# Nanobody mutations against a staphylococcal XRE family transcriptional regulator

Target, the XRE family regulator from Staphylococcus: MKARPLNYRDRRFMGYRIANFRTNAEETQVQFSSRYKVKSLAVIRWECGENIPKMNVLKQMAIDFNTTVEWILYGEGEKDERSPMDQTKSWNVR

Starting nanobody, numbered sequentially along the chain: QVQLQESGGGLVQAGGSLRLSCAASGSISSNDPMGWYRQAPGKQREFVAISFGKFLKYAGSVKGRFTISRDNAKNTVYLQMNSLEPEDTAVYYCNVETRRTEYWGQGTQVTVSA

Predicted structure:
């Protein structure tokens, strides 16, 4: 279990990752909020890095978008399932 | 290490258009936001636009006039600037933010004359 607190950069990046999930799903913040039974203001605050989603929400979000809670929070432990066209990644056939 | 090279700046009359490019070399991920900031003389650097996956965000002052796009195969981000105004005059900086640090280009001058 990770106990590392989220610093400013972590919260900004978490917000970007959540906004990208919603954008890929082609959903408004109202629609996205209904997935987790929260108000749309909660989604707004997640995406701007003001609030961190509760653990039960993070777990469901990880399932919904085929990733991990660790990746949502820190961008760690999981690479590229949502953006496979990463130039720095070698899709080396060798 | 990431190196960023901006291009496409110049002098343009009000109402005109420019397209800025920023090519990144080195190790970046499509999960590393890329974007644009600008700084006019005597002012603080301000956010212009950012691209993260399919998510795009713009400063209110440029929304509807500027379009950010990204070509992950070329590791390049673009800023299409339409309906330029003298107030858009600034040095435009490319930025990449990774989990550990951020990288900046040297900037490209955009000058919009009346």
């Amino acid at each position: 279990m990770k106990a590392r607190p989220l610093n400013y950069r972590d919260r900004r990046f978490m917000g970007y990752r959540i906004a990208n999930f919603r954008t890929n799903a082609e959903e408004t913040q109202v629609q996205f909020s209904s997935r987790y039974k929260v108000k749309s203001l909660a989604v707004i605050r997640w995406e701007c890095g003001e609030n961190i989603p509760k653990m039960n929400v993070l777990k469901q979000m990880a399932i919904d978008f085929n990733t991990t809670v660790e990746w949502i929070l820190y961008g760690e432990g999981e690479k590229d399932e949502r953006s496979p066209m990463d130039q720095t990644k070698s899709w080396n056939v060798r | 290490q990431v190196q960023l090279q901006e291009s496409g700046g110049g002098l343009v009359q009000a109402g005109g258009s420019l397209r800025l490019s920023c090519a990144a070399s080195g190790s970046i991920s499509s999960n590393d936001p890329m974007g644009w900031y600008r700084q006019a003389p005597g002012k603080q650097r301000e956010f212009v636009a950012i691209s993260f996956g399919k998510f795009l965000k713009y400063a209110g002052s440029v929304k509807g006039r500027f379009t950010i796009s990204r070509d992950n195969a070329k590791n390049t981000v673009y800023l299409q600037m339409n309906s330029l105004e003298p107030e858009d005059t600034a040095v435009y900086y490319c930025n990449v933010e990774t989990r550990r640090t951020e990288y900046w280009g040297q900037g490209t001058q955009v000058t919009v004359s009346a």

All structures and binding outcomes here are computed predictions, and none has been measured.

## Mutant 1: T98Q

Q: What does T98Q in CDR3 do to the starting design?

A: It is predicted to be strongly deleterious. The binder's Thr98 only grazes target Arg9 and Phe13, yet with glutamine no reliable complex emerges. Those faint contacts do not explain the loss, though the branched threonine may help shape the loop.

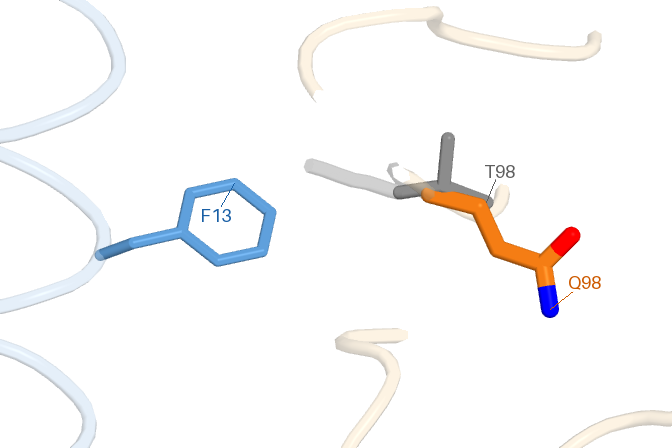
T98Q overlaid on the earlier pose near target Phe13, with the old side chain gray, the new one orange and target residues blue. The close-ups each come from a single predicted structure, whose polar contacts are dashed; some don't hold up in repeat predictions, and the text doesn't count them.

## Mutant 2: S29K/E102M

Q: How does S29K/E102M, in CDR1 and CDR3, compare with the start?

A: The pair is predicted to be deleterious. Binder Ser29 has no lasting contact, and Glu102 just brushes target Arg9. The mutant's placement is uncertain. Both mutations make the binder more positive, which may suit an arginine-bearing surface poorly.

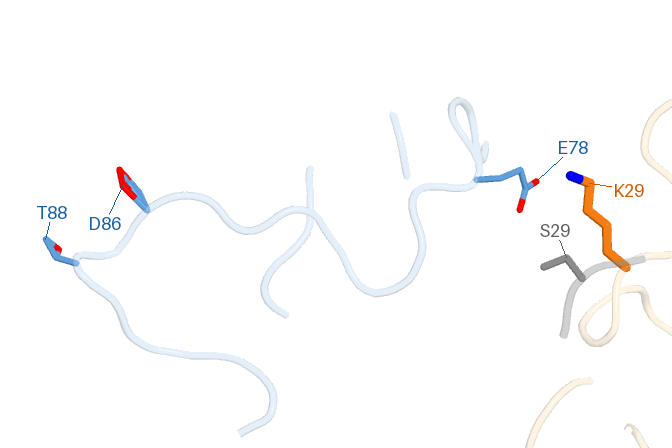
S29K with target Glu78, Asp86 and Thr88.

## Mutant 3: N31W/F52Y

Q: What follows from N31W in CDR1 with F52Y in CDR2?

A: The mutant is predicted to be strongly beneficial and becomes the current lead. Binder Asn31 rests against target Trp71, while the broader tryptophan also reaches Ser83 and Pro84. Tyr52 keeps phenylalanine's contacts with target Tyr16, Arg17 and Asn20. Elsewhere, binder Lys54 gains contact with target Met85, and binder Glu97 hydrogen-bonds to Tyr16. Extra buried surface plausibly helps, but this mutant cannot divide the credit.

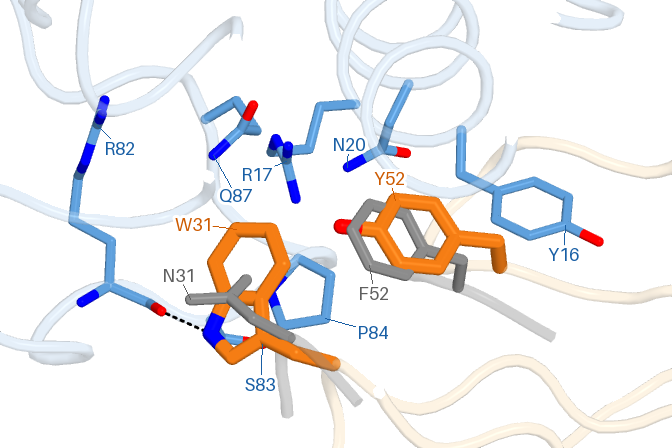
N31W/F52Y with target Tyr16, Arg17, Asn20, Ser83, Pro84 and neighbors.

## Mutant 4: P33A/Y52F/T101V

Q: How does the current lead respond to P33A/Y52F/T101V, one mutation in each CDR?

A: The combination is predicted to be beneficial and becomes the current lead. Binder Pro33 touches target Phe13 and Tyr16, whereas alanine touches only Tyr16. The restored Phe52 adds Phe13 to its partners, perhaps using room the proline frees. Val101, like threonine, only skims target Arg9. The recently gained Lys54 and Glu97 contacts disappear, and no single mutation can be credited.

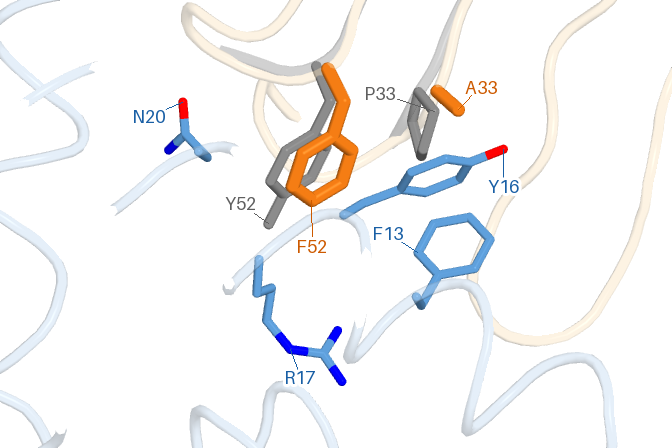
Y52F and P33A with target Phe13, Tyr16, Arg17 and Asn20.

## Mutant 5: F55L/T98D/V101T

Q: What happens with F55L in CDR2 and T98D/V101T in CDR3?

A: Together they are predicted to be strongly deleterious. Binder Phe55 lies against target Tyr16, Ala19 and Asn20. Leucine keeps the first two and meets Asn20 through a backbone hydrogen bond. Positions 98 and 101 remain marginal, but the binder shifts and its Lys54 leaves target Thr23. Losing the flat ring or disturbing Thr98 could each contribute.

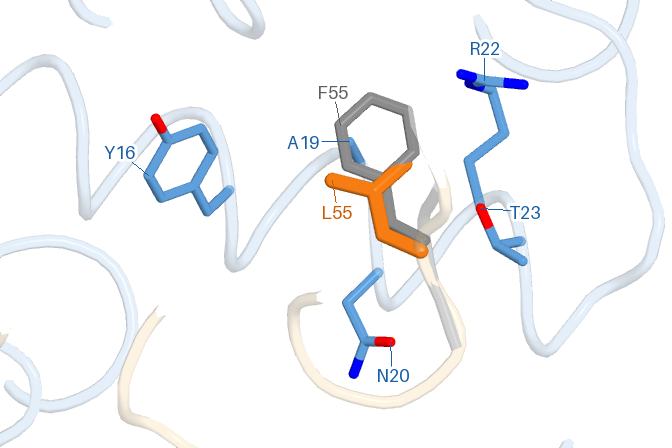
F55L with target Tyr16, Ala19, Asn20, Arg22 and Thr23.

## Mutant 6: F52Y

Q: What is the effect of F52Y alone?

A: It is predicted to be neutral, so the current lead keeps Phe52. Either ring sits against target Phe13, Tyr16, Arg17 and Asn20, and the hydroxyl adds no contact. This suggests that Trp31 drove mutant 3's gain, although the background differs.

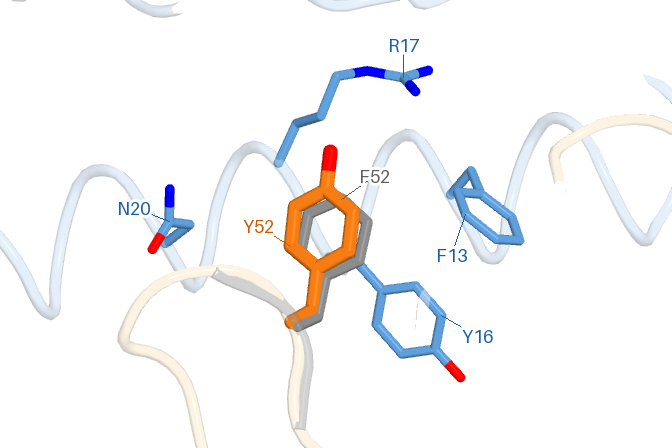
F52Y with target Phe13, Tyr16, Arg17 and Asn20.

## Mutant 7: S30I/F55M/E97K

Q: How does S30I/F55M/E97K, spanning all three CDRs, fare?

A: It is predicted to be strongly deleterious, yielding no dependable complex. Binder Glu97 forms salt bridges with target Arg9 and Arg12, so lysine would face like charges. Methionine also removes the Phe55 ring, while Ser30 has no steady contact to lose. Charge reversal is a likely culprit, but is not isolated.

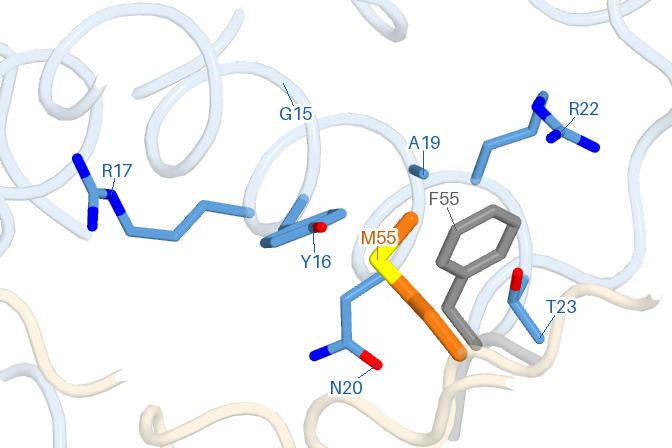
F55M overlaid on the earlier pose near target Tyr16, Ala19, Asn20 and neighbors.

## Mutant 8: F55L/R99P

Q: What comes of pairing F55L with R99P in CDR3?

A: The pairing is predicted to be deleterious. Binder Arg99 touches target Phe13 and Gly75, hydrogen-bonds to the Tyr74 backbone and forms a salt bridge with Glu76. Proline retains only Phe13 and may constrain the loop. Leu55 keeps phenylalanine's three partners and adds a backbone hydrogen bond to Asn20, but the binder moves. Either mutation could be responsible.

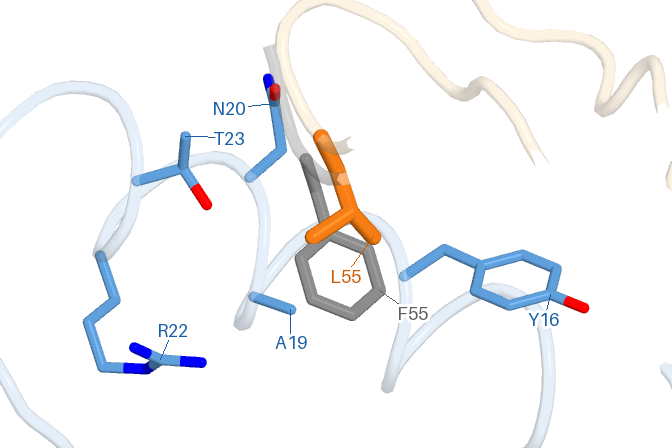
F55L with target Tyr16, Ala19, Asn20, Arg22 and Thr23.

## Mutant 9: D32E/L56T/R99M

Q: Where does D32E/L56T/R99M, one mutation per CDR, leave the design?

A: The set is predicted to be neutral and is not kept. Binder position 32 still grazes target Phe13, and position 56 has no steady contact. Met99 trades arginine's polar bonds for packing against target Asp10, Phe13 and Tyr74, while the binder shifts and its Lys54 leaves Thr23. A long nonpolar side chain may compensate for the lost salt bridge.

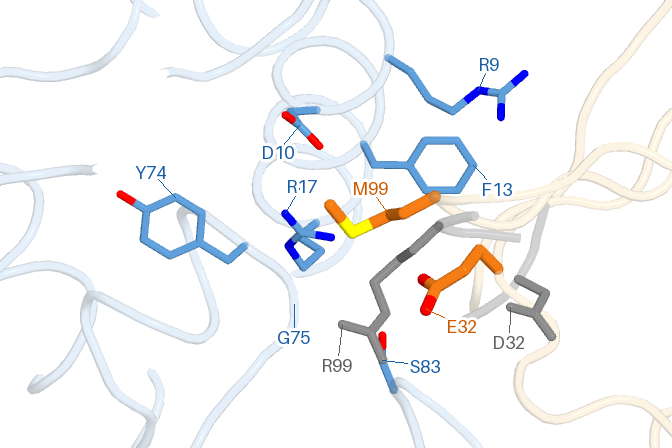
R99M and D32E, with the old binder overlaid on the new pose, near target Asp10, Phe13, Tyr74 and neighbors.

## Mutant 10: A33N/F55Y/E102K

Q: What do A33N, F55Y and E102K do together?

A: Their combined effect is predicted to be strongly deleterious, and no clear binding mode is found. Asparagine puts a larger, polar group where binder Ala33 meets target Tyr16. Tyr55 adds a hydroxyl to the ring lying against Tyr16, Ala19 and Asn20, and Lys102 brings positive charge near target Arg9. Any of these might interfere.

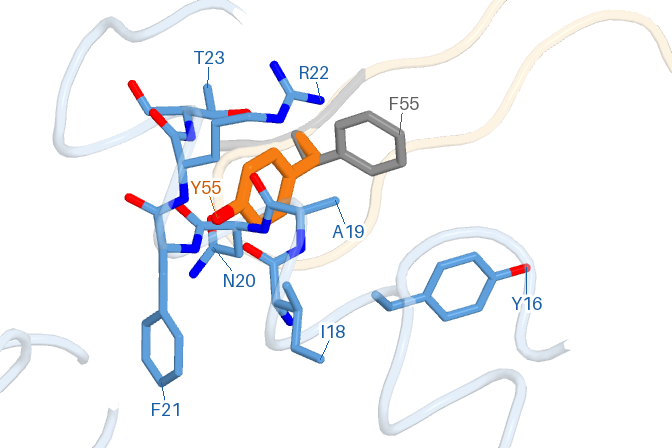
F55Y overlaid on the earlier pose near target Tyr16, Ala19, Asn20 and neighbors.

## Mutant 11: F52D/T98F/R100Q

Q: How does F52D in CDR2 combine with T98F/R100Q in CDR3?

A: This mutant is predicted to be strongly deleterious, with no trustworthy placement. A small, charged aspartate probably cannot replace binder Phe52 against target Phe13, Tyr16, Arg17 and Asn20. Binder Arg100 only brushes target Arg9, but replacing Thr98 was costly even alone, so the blame cannot be assigned.

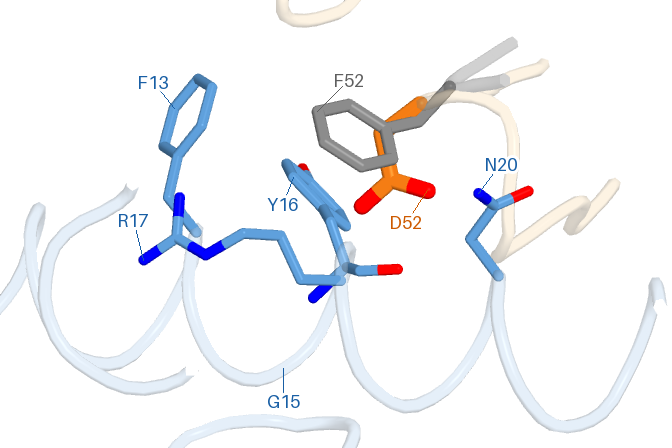
F52D overlaid on the earlier pose near target Phe13, Gly15, Tyr16, Arg17 and Asn20.

## Mutant 12: S30R

Q: What does S30R in CDR1 change?

A: It is predicted to be beneficial and becomes the current lead. Binder Ser30 has no steady partner, whereas arginine forms a salt bridge with Asp80 in a target loop. Its length and positive charge appear to suit this acidic stretch.

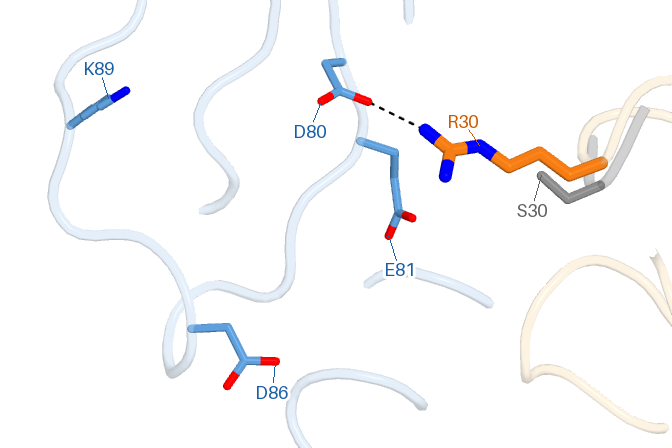
S30R with target Asp80, Glu81, Asp86 and Lys89.

## Mutant 13: I50T/E97Y

Q: What results from I50T in CDR2 with E97Y in CDR3?

A: The result is predicted to be strongly deleterious. Binder Thr50 sits more firmly against target Tyr16 than isoleucine does. Tyr97 keeps Phe13 and hydrogen-bonds to target Asp10, but loses the salt bridges to Arg9 and Arg12. The binder shifts, its Ala33 leaving Tyr16 and its Phe52 and Arg99 leaving Phe13. As in mutant 7, losing the acid is a plausible cause.

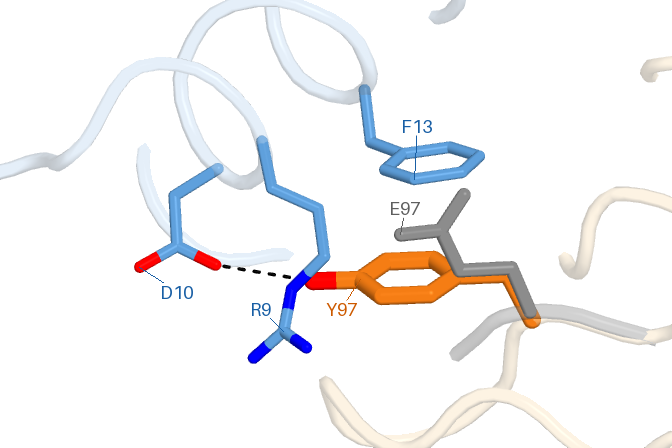
E97Y, with the old binder overlaid on the new pose, near target Arg9, Asp10 and Phe13.

## Mutant 14: F52W

Q: How does F52W compare with the current lead?

A: Tryptophan here is predicted to be deleterious. It keeps target Tyr16, Arg17 and Asn20 but loses Phe13. Binder Ala33 also loses Tyr16, and binder Arg99 loses Gly75. The double ring seems too bulky for a site that accepts phenylalanine or tyrosine.

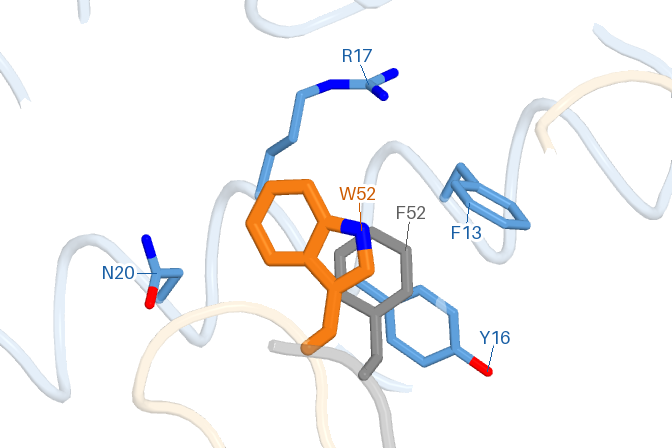
F52W with target Phe13, Tyr16, Arg17 and Asn20.

## Mutant 15: F55H/R100F

Q: What is the outcome of F55H/R100F?

A: The two are predicted to be deleterious. Binder His55 retains only target Ala19, giving up Tyr16 and Asn20. Position 100 hydrogen-bonds to target Arg9 through its backbone with either side chain. The smaller, more polar ring at 55 is therefore the likelier cause.

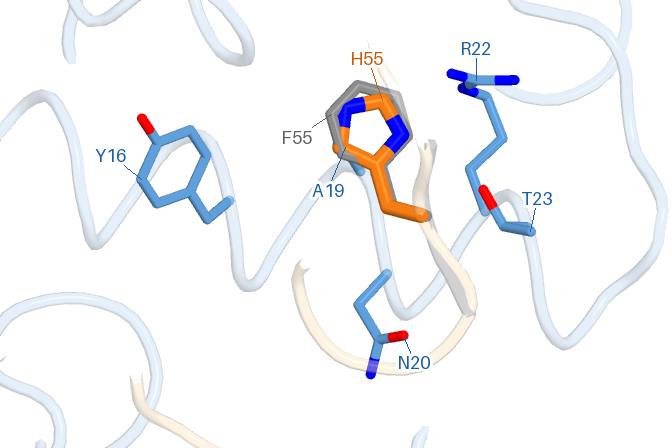
F55H with target Tyr16, Ala19, Asn20, Arg22 and Thr23.

## Mutant 16: D32G/F52M/F55W

Q: How does D32G in CDR1 fare alongside F52M/F55W in CDR2?

A: The trio is predicted to be strongly deleterious, and the complex cannot be modelled reliably. Both binder phenylalanines against target Tyr16 and Asn20 are replaced, one by a flexible chain and one by a bulkier ring. Asp32 only skims target Phe13, but glycine may loosen CDR1. Their separate effects are unknown.

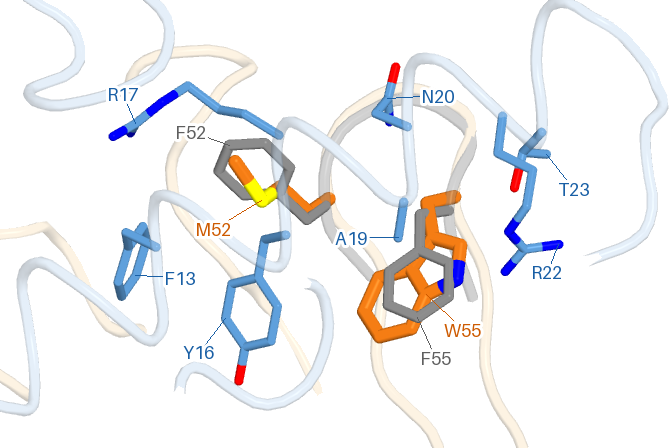
F55W and F52M with target Phe13, Tyr16, Arg17, Ala19, Asn20 and neighbors.

## Mutant 17: F52Y

Q: What does F52Y do with binder Arg30 present?

A: It is again predicted to be neutral, and Phe52 stays. Tyrosine preserves the contacts with target Phe13, Tyr16, Arg17 and Asn20, suggesting that the shared ring is what matters.

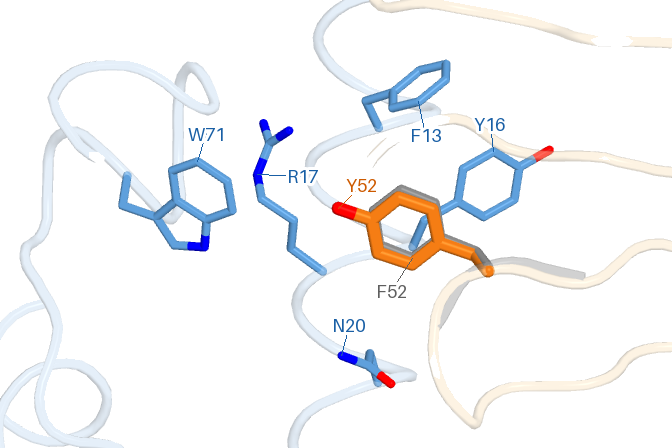
F52Y with target Phe13, Tyr16, Arg17, Asn20 and Trp71.

## Mutant 18: F55V

Q: What is the effect of F55V in CDR2?

A: Valine is predicted to be deleterious. It keeps target Ala19 and Asn20 but loses Tyr16, as does binder Ala33. Though hydrophobic, it appears too short to span the surface that phenylalanine covers.

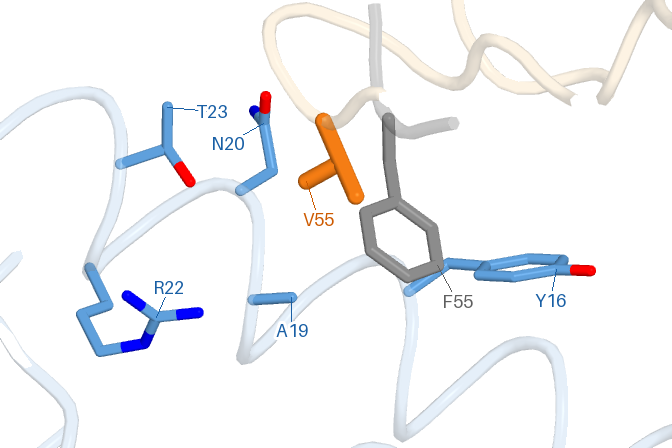
F55V with target Tyr16, Ala19, Asn20, Arg22 and Thr23.

## The final design

The best design is mutant 12, which carries S30R/N31W/P33A/T101V and is predicted to bind far better than the start, with a confidently modelled interface.

Final sequence: QVQLQESGGGLVQAGGSLRLSCAASGSISRWDAMGWYRQAPGKQREFVAISFGKFLKYAGSVKGRFTISRDNAKNTVYLQMNSLEPEDTAVYYCNVETRRVEYWGQGTQVTVSA

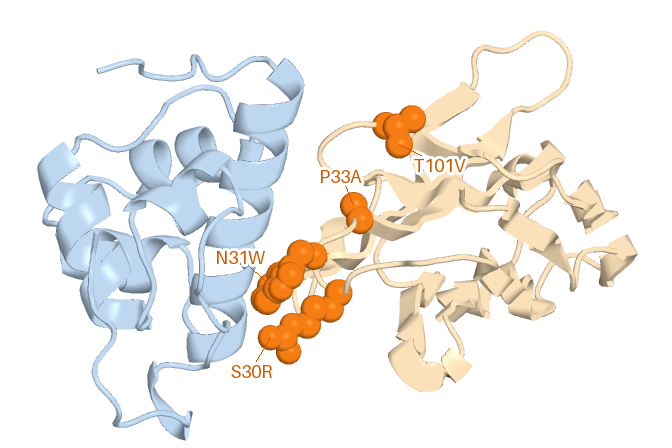
The whole final complex, with the target pale blue, the binder pale orange and side chains that differ from the start as orange spheres.

## What this target wants from a binder

The predictions favor covering the target helix from Phe13 to Asn20 with two aromatic rings: phenylalanine or tyrosine at binder position 52 and phenylalanine at 55. Alanine at 33 fits beside them, and the Lys54 backbone hydrogen-bonds to target Asn20.

Around this core, they favor an acid at binder position 97 facing target Arg9 and Arg12, arginine at 30 reaching Asp80, and tryptophan at 31 against Trp71 and Glu81. Binder Arg99 engages target Tyr74 to Glu76, although methionine is tolerated there in one combination.

The predictions argue against tryptophan at 52, valine at 55 and glutamine in place of Thr98, each deleterious alone. Every other replacement of Phe55 or Thr98, and every replacement of Glu97 or Glu102, also fares worse, but only alongside other mutations, so those warnings are less certain.